Binder substitutions against bacterial tRNA pseudouridine synthase A

The target, tRNA pseudouridine synthase A: MRNIRLRLAYDGTRYVGWQVQPNGQSIQACLEQAIEQLTGAATRVTAAGRTDSGVHAVGQVANFATASNIPCSNIRSGLQHFLPDEIVVVEVDEVSEEFHATYSATGKWYRYVIHNARPRHPFLGNYAWQYEADLDIEAMQAAAERLIGTHDFRAFETQHPNRASSVRTVDRLDVTRHDQFSTWSLWPVDTEPVTDHGPFIWIDIAADGFLYNMVRAITGTLIQVGRGRMTADQLAAVLADGTRDDAGETAPACGLYLMRVEYDGETIASPDPGSS

The starting design, a 76-residue helical minibinder: MTYREKVKAHFAYAMGDFDLANAMMSAFEEFWDENEIDDEIFWFHNLSEEEAKALFDFLMKKYEEFLEEQKRKGLQ

The predicted pose of the binder on its target:
């Protein structure tokens, strides 16, 4: 018996998300069908996290059990043969029986991509939030620093009637400008050239966990800071004492990318993980 | 052993048998849905003793159902 780990990249545009649902095509269903076609056995896949409808991934992690003796390189190419073009198996390895994609994970890194320029770009409609108004990125970064650390993130959750805890620890939150859209690299690096006036804004956030729509709500709120409609002190007040109504709108799904999943003591999800 | 440790040990044990691994992965996802868990990584790392016991008891119930199903197939 073998435990097979996958790193997956996918264009989420046409999918109802990761999770199997009625009346829609899901990433999970496509992957499970490809595994059955490859191995001859109906197989369950577990992922590090469920991405919503229209959300993309560069570094989703999944695992499954198999009795097949197919080498990992042939699993990668074999799965790719049966998968739609929008779903790519980037890496395959065999892991210990103790590895579980969900509860072995210690955190996630998301990137949100904004195209902040005029005119709108005709090729980015499904891959970035196109935002034409001027944004003060220095103000956004200064306000974003108030969100780093352990806080109650209740104000940045869109559906939370009965959650036991909305306390999360954000380890990284960066707001940067870039000349190029380069988020489609399957081997993302921790640092990229920044500029003062490039048309792309990246919001990179890493945390021990995320509330429903948390990254998209934070992004929408940082936009209000960038427009000069909210100060860093007002953002801190929203974090401390606010509700969802005090925060900005939920940013569109099309700008959000699951970049990497973190696992203790392992170098997985990326060729340049920035981890030790 | 804590109930969180018992859950981890059961998943590792289940990976030794293809049909059991599939059944336990499906049971874990069913538990998510029944309990409206939406941040699986954070939730699992922050289980109360009561929550971990509830998950473990659910998995053991599903494990017993799996064993009964295997016995019925063995009689066919």
């Amino acid at each position: 018996m073998r435990n097979i780990r996958l790193r997956l990249a996918y264009d989420g545009t046409r999918y109802v998300g990761w999770q199997v649902q009625p009346n829609g095509q899901s990433i999970q269903a496509c992957l499970e069908q490809a595994i059955e076609q490859l191995t001859g056995a109906a197989t369950r896949v577990t992922a590090a996290g469920r991405t919503d409808s229209g959300v993309h991934a560069v570094g989703q992690v999944a695992n499954f059990a198999t009795a097949s003796n197919i080498p990992c390189s042939n699993i990668r190419s074999g799965l790719q043969h049966f998968l739609p073009d929008e779903i790519v198996v980037v890496e395959v390895d065999e892991v210990s029986e103790e590895f579980h994609a969900t509860y072995s994970a210690t955190g996630k890194w998301y990137r949100y991509v904004i195209h902040n320029a005029r005119p709108r770009h005709p090729f980015l409609g499904n891959y970035a939030w196109q935002y034409e108004a001027d944004l003060d990125i220095e103000a956004m970064q200064a306000a974003a620093e108030r969100l780093i650390g352990t806080h109650d993130f209740r104000a940045f959750e869109t559906q939370h009637p009965n959650r036991a805890s909305s306390v999360r620890t954000v380890d990284r939150l960066d707001v940067t400008r870039h000349d190029q859209f380069s988020t489609w690299s399957l081997w993302p690096v921790d640092t990229e050239p920044v500029t003062d006036h490039g048309p792309f804004i990246w919001i990179d956030i890493a945390a021990d966990g995320f509330l429903y729509n948390m990254v998209r709500a934070i992004t929408g709120t940082l936009i209000q800071v960038g427009r000069g409609r909210m100060t860093a002190d007002q953002l801190a007040a929203v974090l401390a004492d606010g509700t969802r109504d005090d925060a900005g709108e939920t940013a569109p799904a099309c700008g959000l990318y699951l970049m990497r999943v973190e696992y203790d003591g392992e170098t997985i999800a990326s060729p340049d993980p920035g981890s030790s | 052993m804590t109930y969180r440790e018992k859950v981890k040990a059961h998943f590792a044990y289940a990976m030794g048998d293809f049909d059991l691994a599939n059944a336990m992965m499906s049971a874990f996802e069913e538990f998510w849905d029944e309990n409206e868990i939406d941040d699986e990584i954070f939730w699992f790392h922050n289980l109360s003793e009561e929550e971990a016991k509830a998950l473990f008891d659910f998995l053991m119930k599903k494990y017993e159902e799996f064993l009964e199903e295997q016995k019925r197939k063995g009689l066919q």

The site consists largely of target loops and strands. It includes the positively charged R44, R50 and R168, a patch around N3 and A65, and a loop bearing H100, T102 and Y103. All structures and binding outcomes here are predicted rather than measured. Each mutant is made from and compared with the reference, the best design so far, which at first is the starting design. Substitutions are always in the binder.

Mutant 1. Binder M15 rests against target N3, A65 and E97, while E29 hydrogen-bonds to target Q19 and forms salt bridges with R44 and R50. What does M15I/E29D do?

Result: The modelled interaction gets stronger, and this mutant becomes the reference. I15 stays against target N3 and E97. D29 keeps the salt bridges and moves its hydrogen bond to target Q28. A shorter acid apparently suffices here, though either substitution could explain the gain.

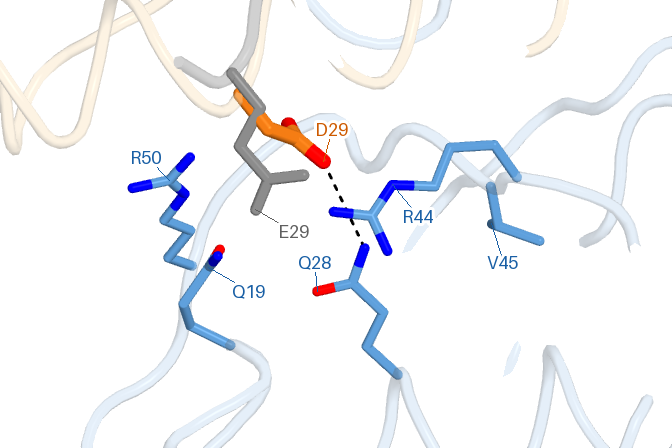
E29D with target Q19, Q28, R44 and R50, showing the old side chain in gray, the new in orange and target residues in blue. Each close-up shows one of several predicted models, with close polar atoms joined by dashes; the discussion ignores those that don't recur across predictions.

Mutant 2. Binder D17 grazes target M1, N22 hydrogen-bonds to the target backbone at A42 and R44, and F42 lies against target R168, D208 and G209. How does D17E/N22Q/F42M compare?

Result: The modelled interaction is much weaker, so the reference stands. E17 remains marginal, Q22 loses the bond to target A42, and M42 retains only target R168. The longer amide may fit the backbone poorly, and methionine may cover less surface than a ring.

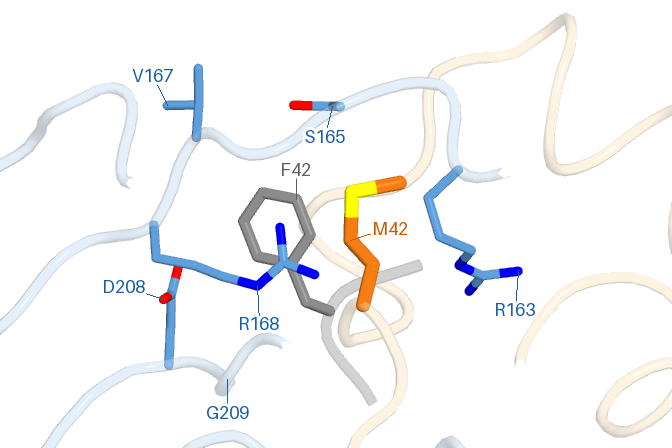
F42M with target R168, D208 and G209.

Mutant 3. Binder F11 contacts target H100 and Y103, I41 nestles among target A48, T102, A105, T106 and K108, and H45 hydrogen-bonds to the target backbone at Y103 and A105. What follows from F11M/I41G/H45R?

Result: This set greatly weakens the modelled interaction and is dropped. M11 keeps only target Y103, G41 and R45 scarcely reach the target, and binder D29 loses its bridge to target R44. Lost nonpolar bulk and lost backbone bonds are both plausible causes.

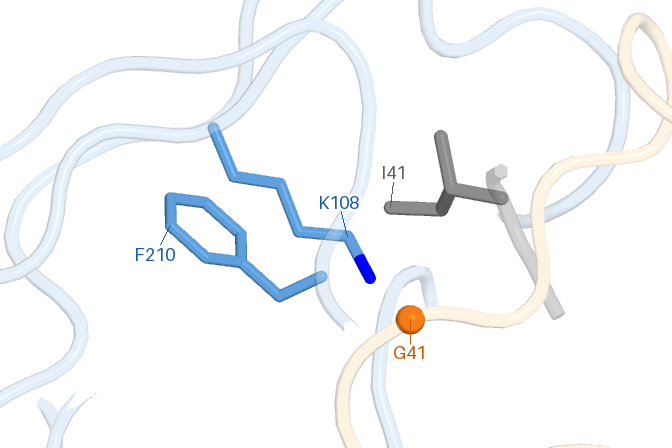
I41G with target K108 and F210, the old binder laid onto the new pose.

Mutant 4. Binder H10 has no lasting target contact, F18 touches target M1, A41, T43, A65 and T66, and F42 meets target R168, D208 and G209. How does H10F/F18P/F42H fare?

Result: A stronger modelled interaction makes this the new reference. F10 stays off the interface, and P18 retains target M1, A65 and T66. H42 adds hydrogen bonds to target R168 and the V167 backbone. A polar ring may suit that charged patch, and proline is often tolerated near the start of a helix, but their contributions are not separated.

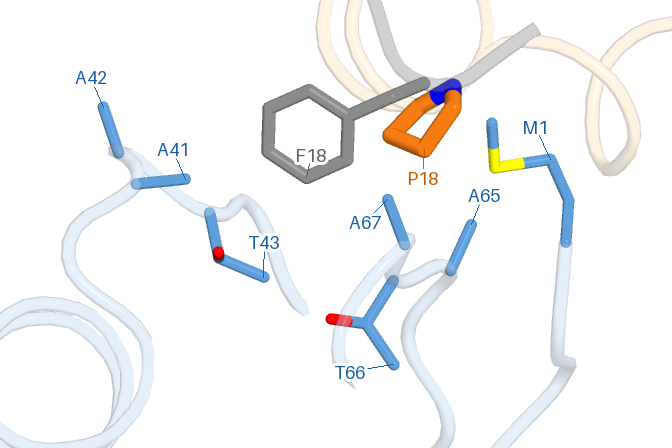
F18P with target M1, A41, T43, A65 and T66.

Mutant 5. Binder K8 leans on target Y103, with a backbone hydrogen bond between them. A12 sits against target E97 and E98, and S26 hydrogen-bonds to target R44. What happens with K8M/A12H/S26W?

Result: The modelled interaction becomes far weaker, and the reference is kept. The binder cannot be placed reliably, so its new contacts are unknown. Larger side chains at binder positions 12 and 26 may crowd the interface.

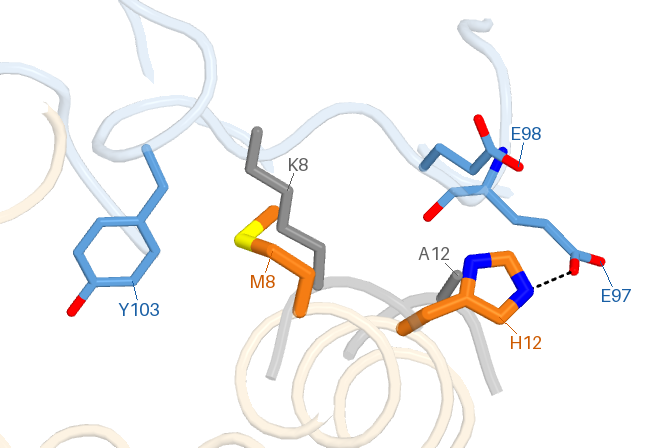
K8M/A12H with target E97, E98 and Y103.

Mutant 6. Binder M25 touches target R44 and V45, W32 lies along target R50, and E40 forms a salt bridge with that same arginine. What is the effect of M25F/W32Q/E40M?

Result: The modelled interaction strengthens, and all three substitutions enter the reference. F25 extends its contact to target T46 and N63, Q32 hydrogen-bonds to target R50, and M40 trades the salt bridge for contact with target T102. Binder F28 also reaches T102, and binder D38 bonds to the target backbone at Y212. Broader packing and new hydrogen bonds probably outweigh the lost charge pair.

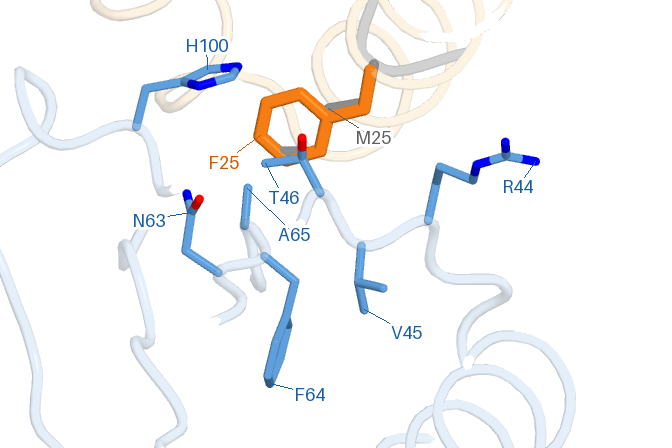
M25F with target R44, V45, T46 and N63.

Mutant 7. Binder K8 engages target Y103, G16 skims target M1, and H45 bonds to the target backbone at Y103 and A105. What does K8Y/G16Q/H45F do?

Result: The modelled interaction is far weaker, with no dependable placement, and the mutant is set aside. Phenylalanine cannot make histidine's side-chain hydrogen bonds, which may matter, although the other substitutions could also contribute.

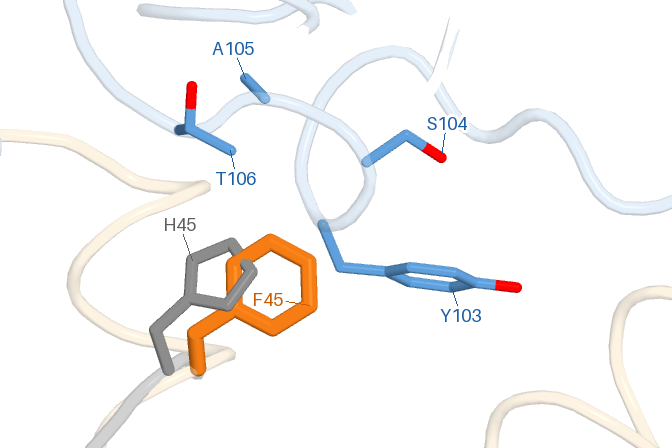
H45F with target Y103, S104, A105 and T106, the mutant laid onto the earlier design's pose.

Mutant 8. Binder Q32 hydrogen-bonds to target R50, N35 has no consistent partner, and H45 bonds to the target backbone at Y103 and A105. How does Q32Y/N35H/H45F compare?

Result: Again the modelled interaction weakens sharply and the binder's position is uncertain, so the reference holds. Every mutant replacing binder H45 has fared much worse, which suggests its bonds matter, though none changes it alone.

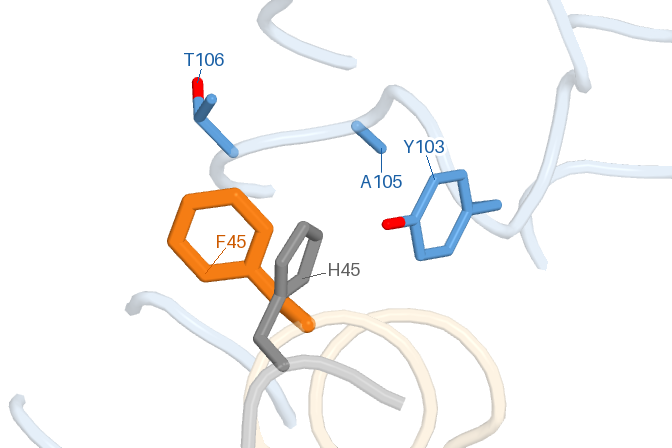
H45F with target Y103, A105 and T106.

Mutant 9. Binder A21 brushes target A65, and D38 bonds to the backbone of target Y212 while lying near the like-charged E157. Binder D39 forms a salt bridge with target R168, touches G209 and bonds to the F210 backbone. What comes of A21Y/D38I/D39P?

Result: A much weaker modelled interaction leaves the reference in place. No trustworthy arrangement emerges. Losing the binder loop's polar contacts may cost more than relieving repulsion saves, and proline could distort that loop.

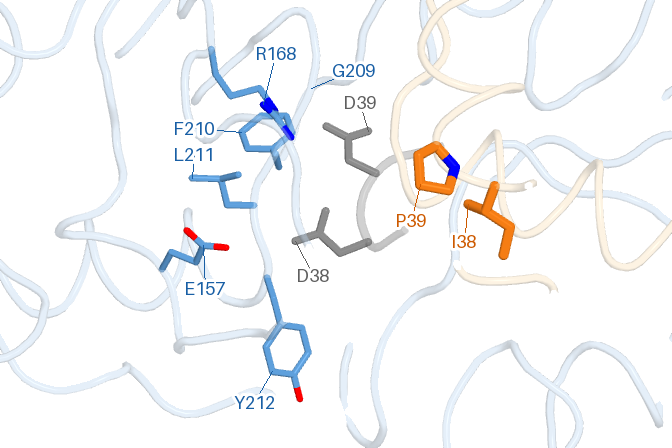
D38I/D39P with target E157, R168, F210 and Y212, the mutant laid onto the earlier design's pose.

Mutant 10. Binder D33 forms a salt bridge with target R50, and E36 only just reaches target P161 and N162. What happens with D33G/E36D?

Result: The modelled interaction gets weaker, and neither substitution is kept. D36 settles against target P161, but G33 gives up the salt bridge and binder D38 loses its bond to target Y212. The missing charge is a likely cause, and glycine may also loosen the helix.

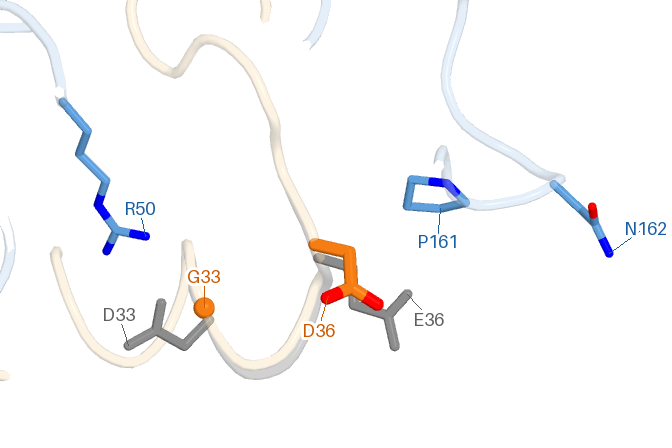
D33G/E36D with target R50, P161 and N162.

Mutant 11. Binder F25 covers target R44, V45, T46 and N63, while Q32 hydrogen-bonds to target R50. How does F25M/Q32W fare?

Result: Restoring these starting residues weakens the modelled interaction, so the reference is unchanged. M25 misses target V45, W32 touches target R50 and T102 without the hydrogen bond, and binder D38 lets go of the target Y212 backbone. Since binder M40 is present in both designs, the F25 and Q32 pair appears useful in its own right.

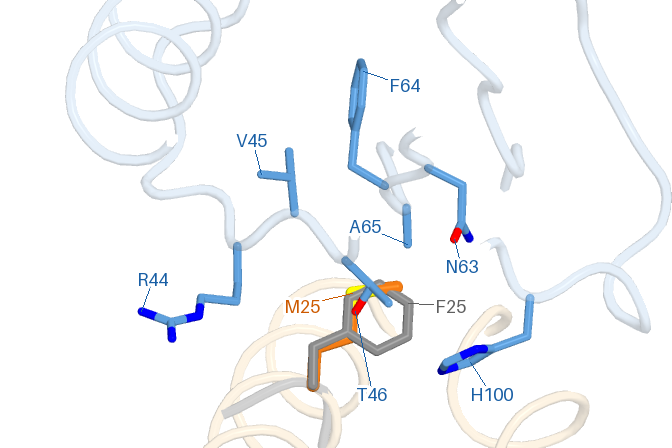
F25M with target R44, V45, T46 and N63.

Mutant 12. Binder F11 rests on target H100 and Y103, I15 meets target N3, A65 and E97, and H42 hydrogen-bonds to target R168 and the V167 backbone. What does F11Y/I15M/H42F do?

Result: The modelled interaction comes out weaker, and the reference stays. Y11 leaves target Y103 and bonds to N63 and the F99 backbone, M15 keeps the same partners, and F42 lacks histidine's hydrogen bonds. Binder K8 and H45 lose their bonds to target Y103, though binder R4 gains one. The new contacts apparently fail to repay those lost.

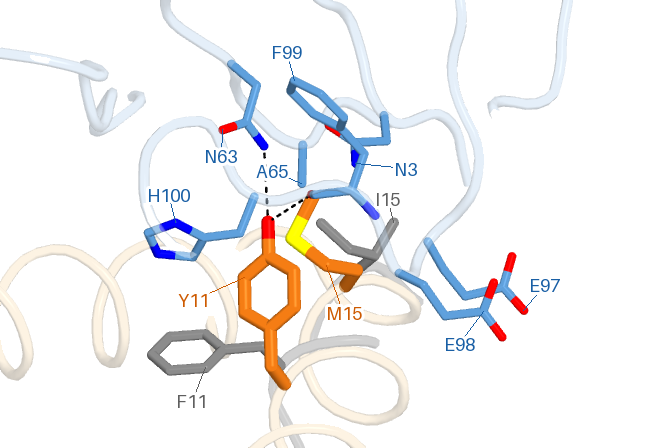
F11Y/I15M with target N3, N63, A65, E97, F99 and H100.

Mutant 13. Binder F28 lies against target H100 and T102, D29 pairs with target R44 and R50, and D39 engages target R168, G209 and F210. What follows from F28D/D29E/D39L?

Result: The modelled interaction weakens greatly, with no reliable bound structure, and the mutant is discarded. E29 made salt bridges in the starting design, so suspicion falls more on swapping a packed ring for a charge at binder position 28 and removing the acid at 39.

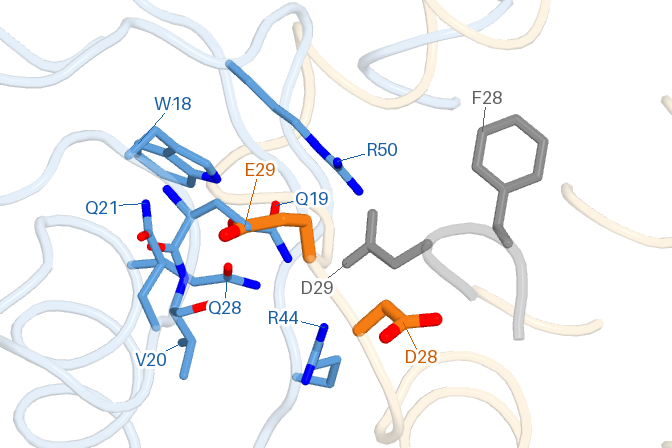
F28D/D29E with target Q19, Q28, R44 and R50, the mutant laid onto the earlier design's pose.

Mutant 14. Binder I15 contacts target N3, A65 and E97, and Q32 hydrogen-bonds to target R50. How does I15L/Q32R compare?

Result: The reference holds, as the modelled interaction is weaker. L15 keeps the same partners, but R32 replaces the hydrogen bond with a positive charge beside target R50, and binder K8 loses its backbone bond to target Y103. Repulsion is a likely reason, though leucine's shape may contribute.

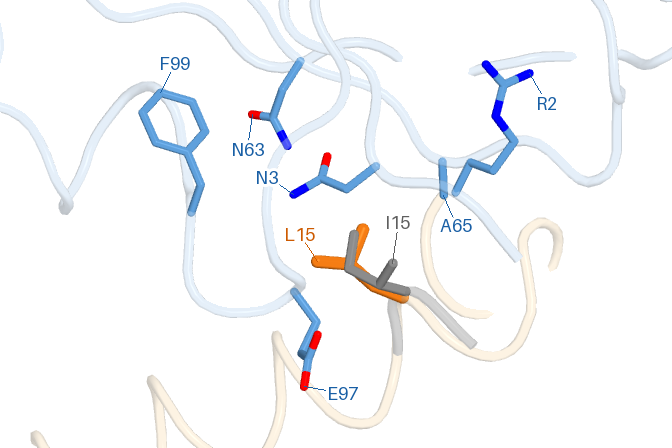
I15L with target N3, A65 and E97.

The best design overall is mutant 6, whose modelled interaction is far stronger than the starting design's and whose interface is confidently predicted. It carries H10F/M15I/F18P/M25F/E29D/W32Q/E40M/F42H.

Its sequence: MTYREKVKAFFAYAIGDPDLANAMFSAFDEFQDENEIDDMIHWFHNLSEEEAKALFDFLMKKYEEFLEEQKRKGLQ

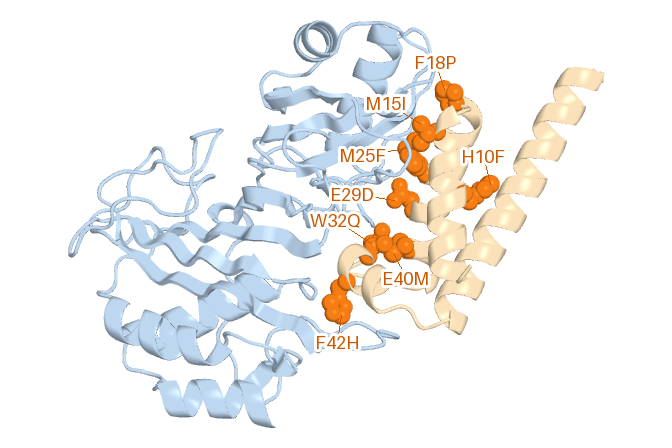
The whole final complex, with the target pale blue, the binder pale orange and side chains that differ from the start as orange spheres.

The predictions favor a binder that meets the target's arginines with acids and neutral hydrogen-bonding groups. Binder D29, Q32 and D33 surround target R50, with D29 also reaching R44, while binder D39 and H42 engage target R168. Polar side chains at binder N22, D38 and H45 bond to exposed target backbone. Nonpolar contact comes from binder F25 against target R44 to T46, from binder I15 and P18 near target A65, and from binder F11, F28, M40, I41 and F44 along the target loop around T102 and Y103, where binder K8 also sits.

They disfavor a positive charge at binder position 32, loss of the acids at 33 and 39, glycine at 41, replacement of H45, and added bulk at 12 and 26. Because every mutant combines substitutions, each of these single-position preferences remains an inference.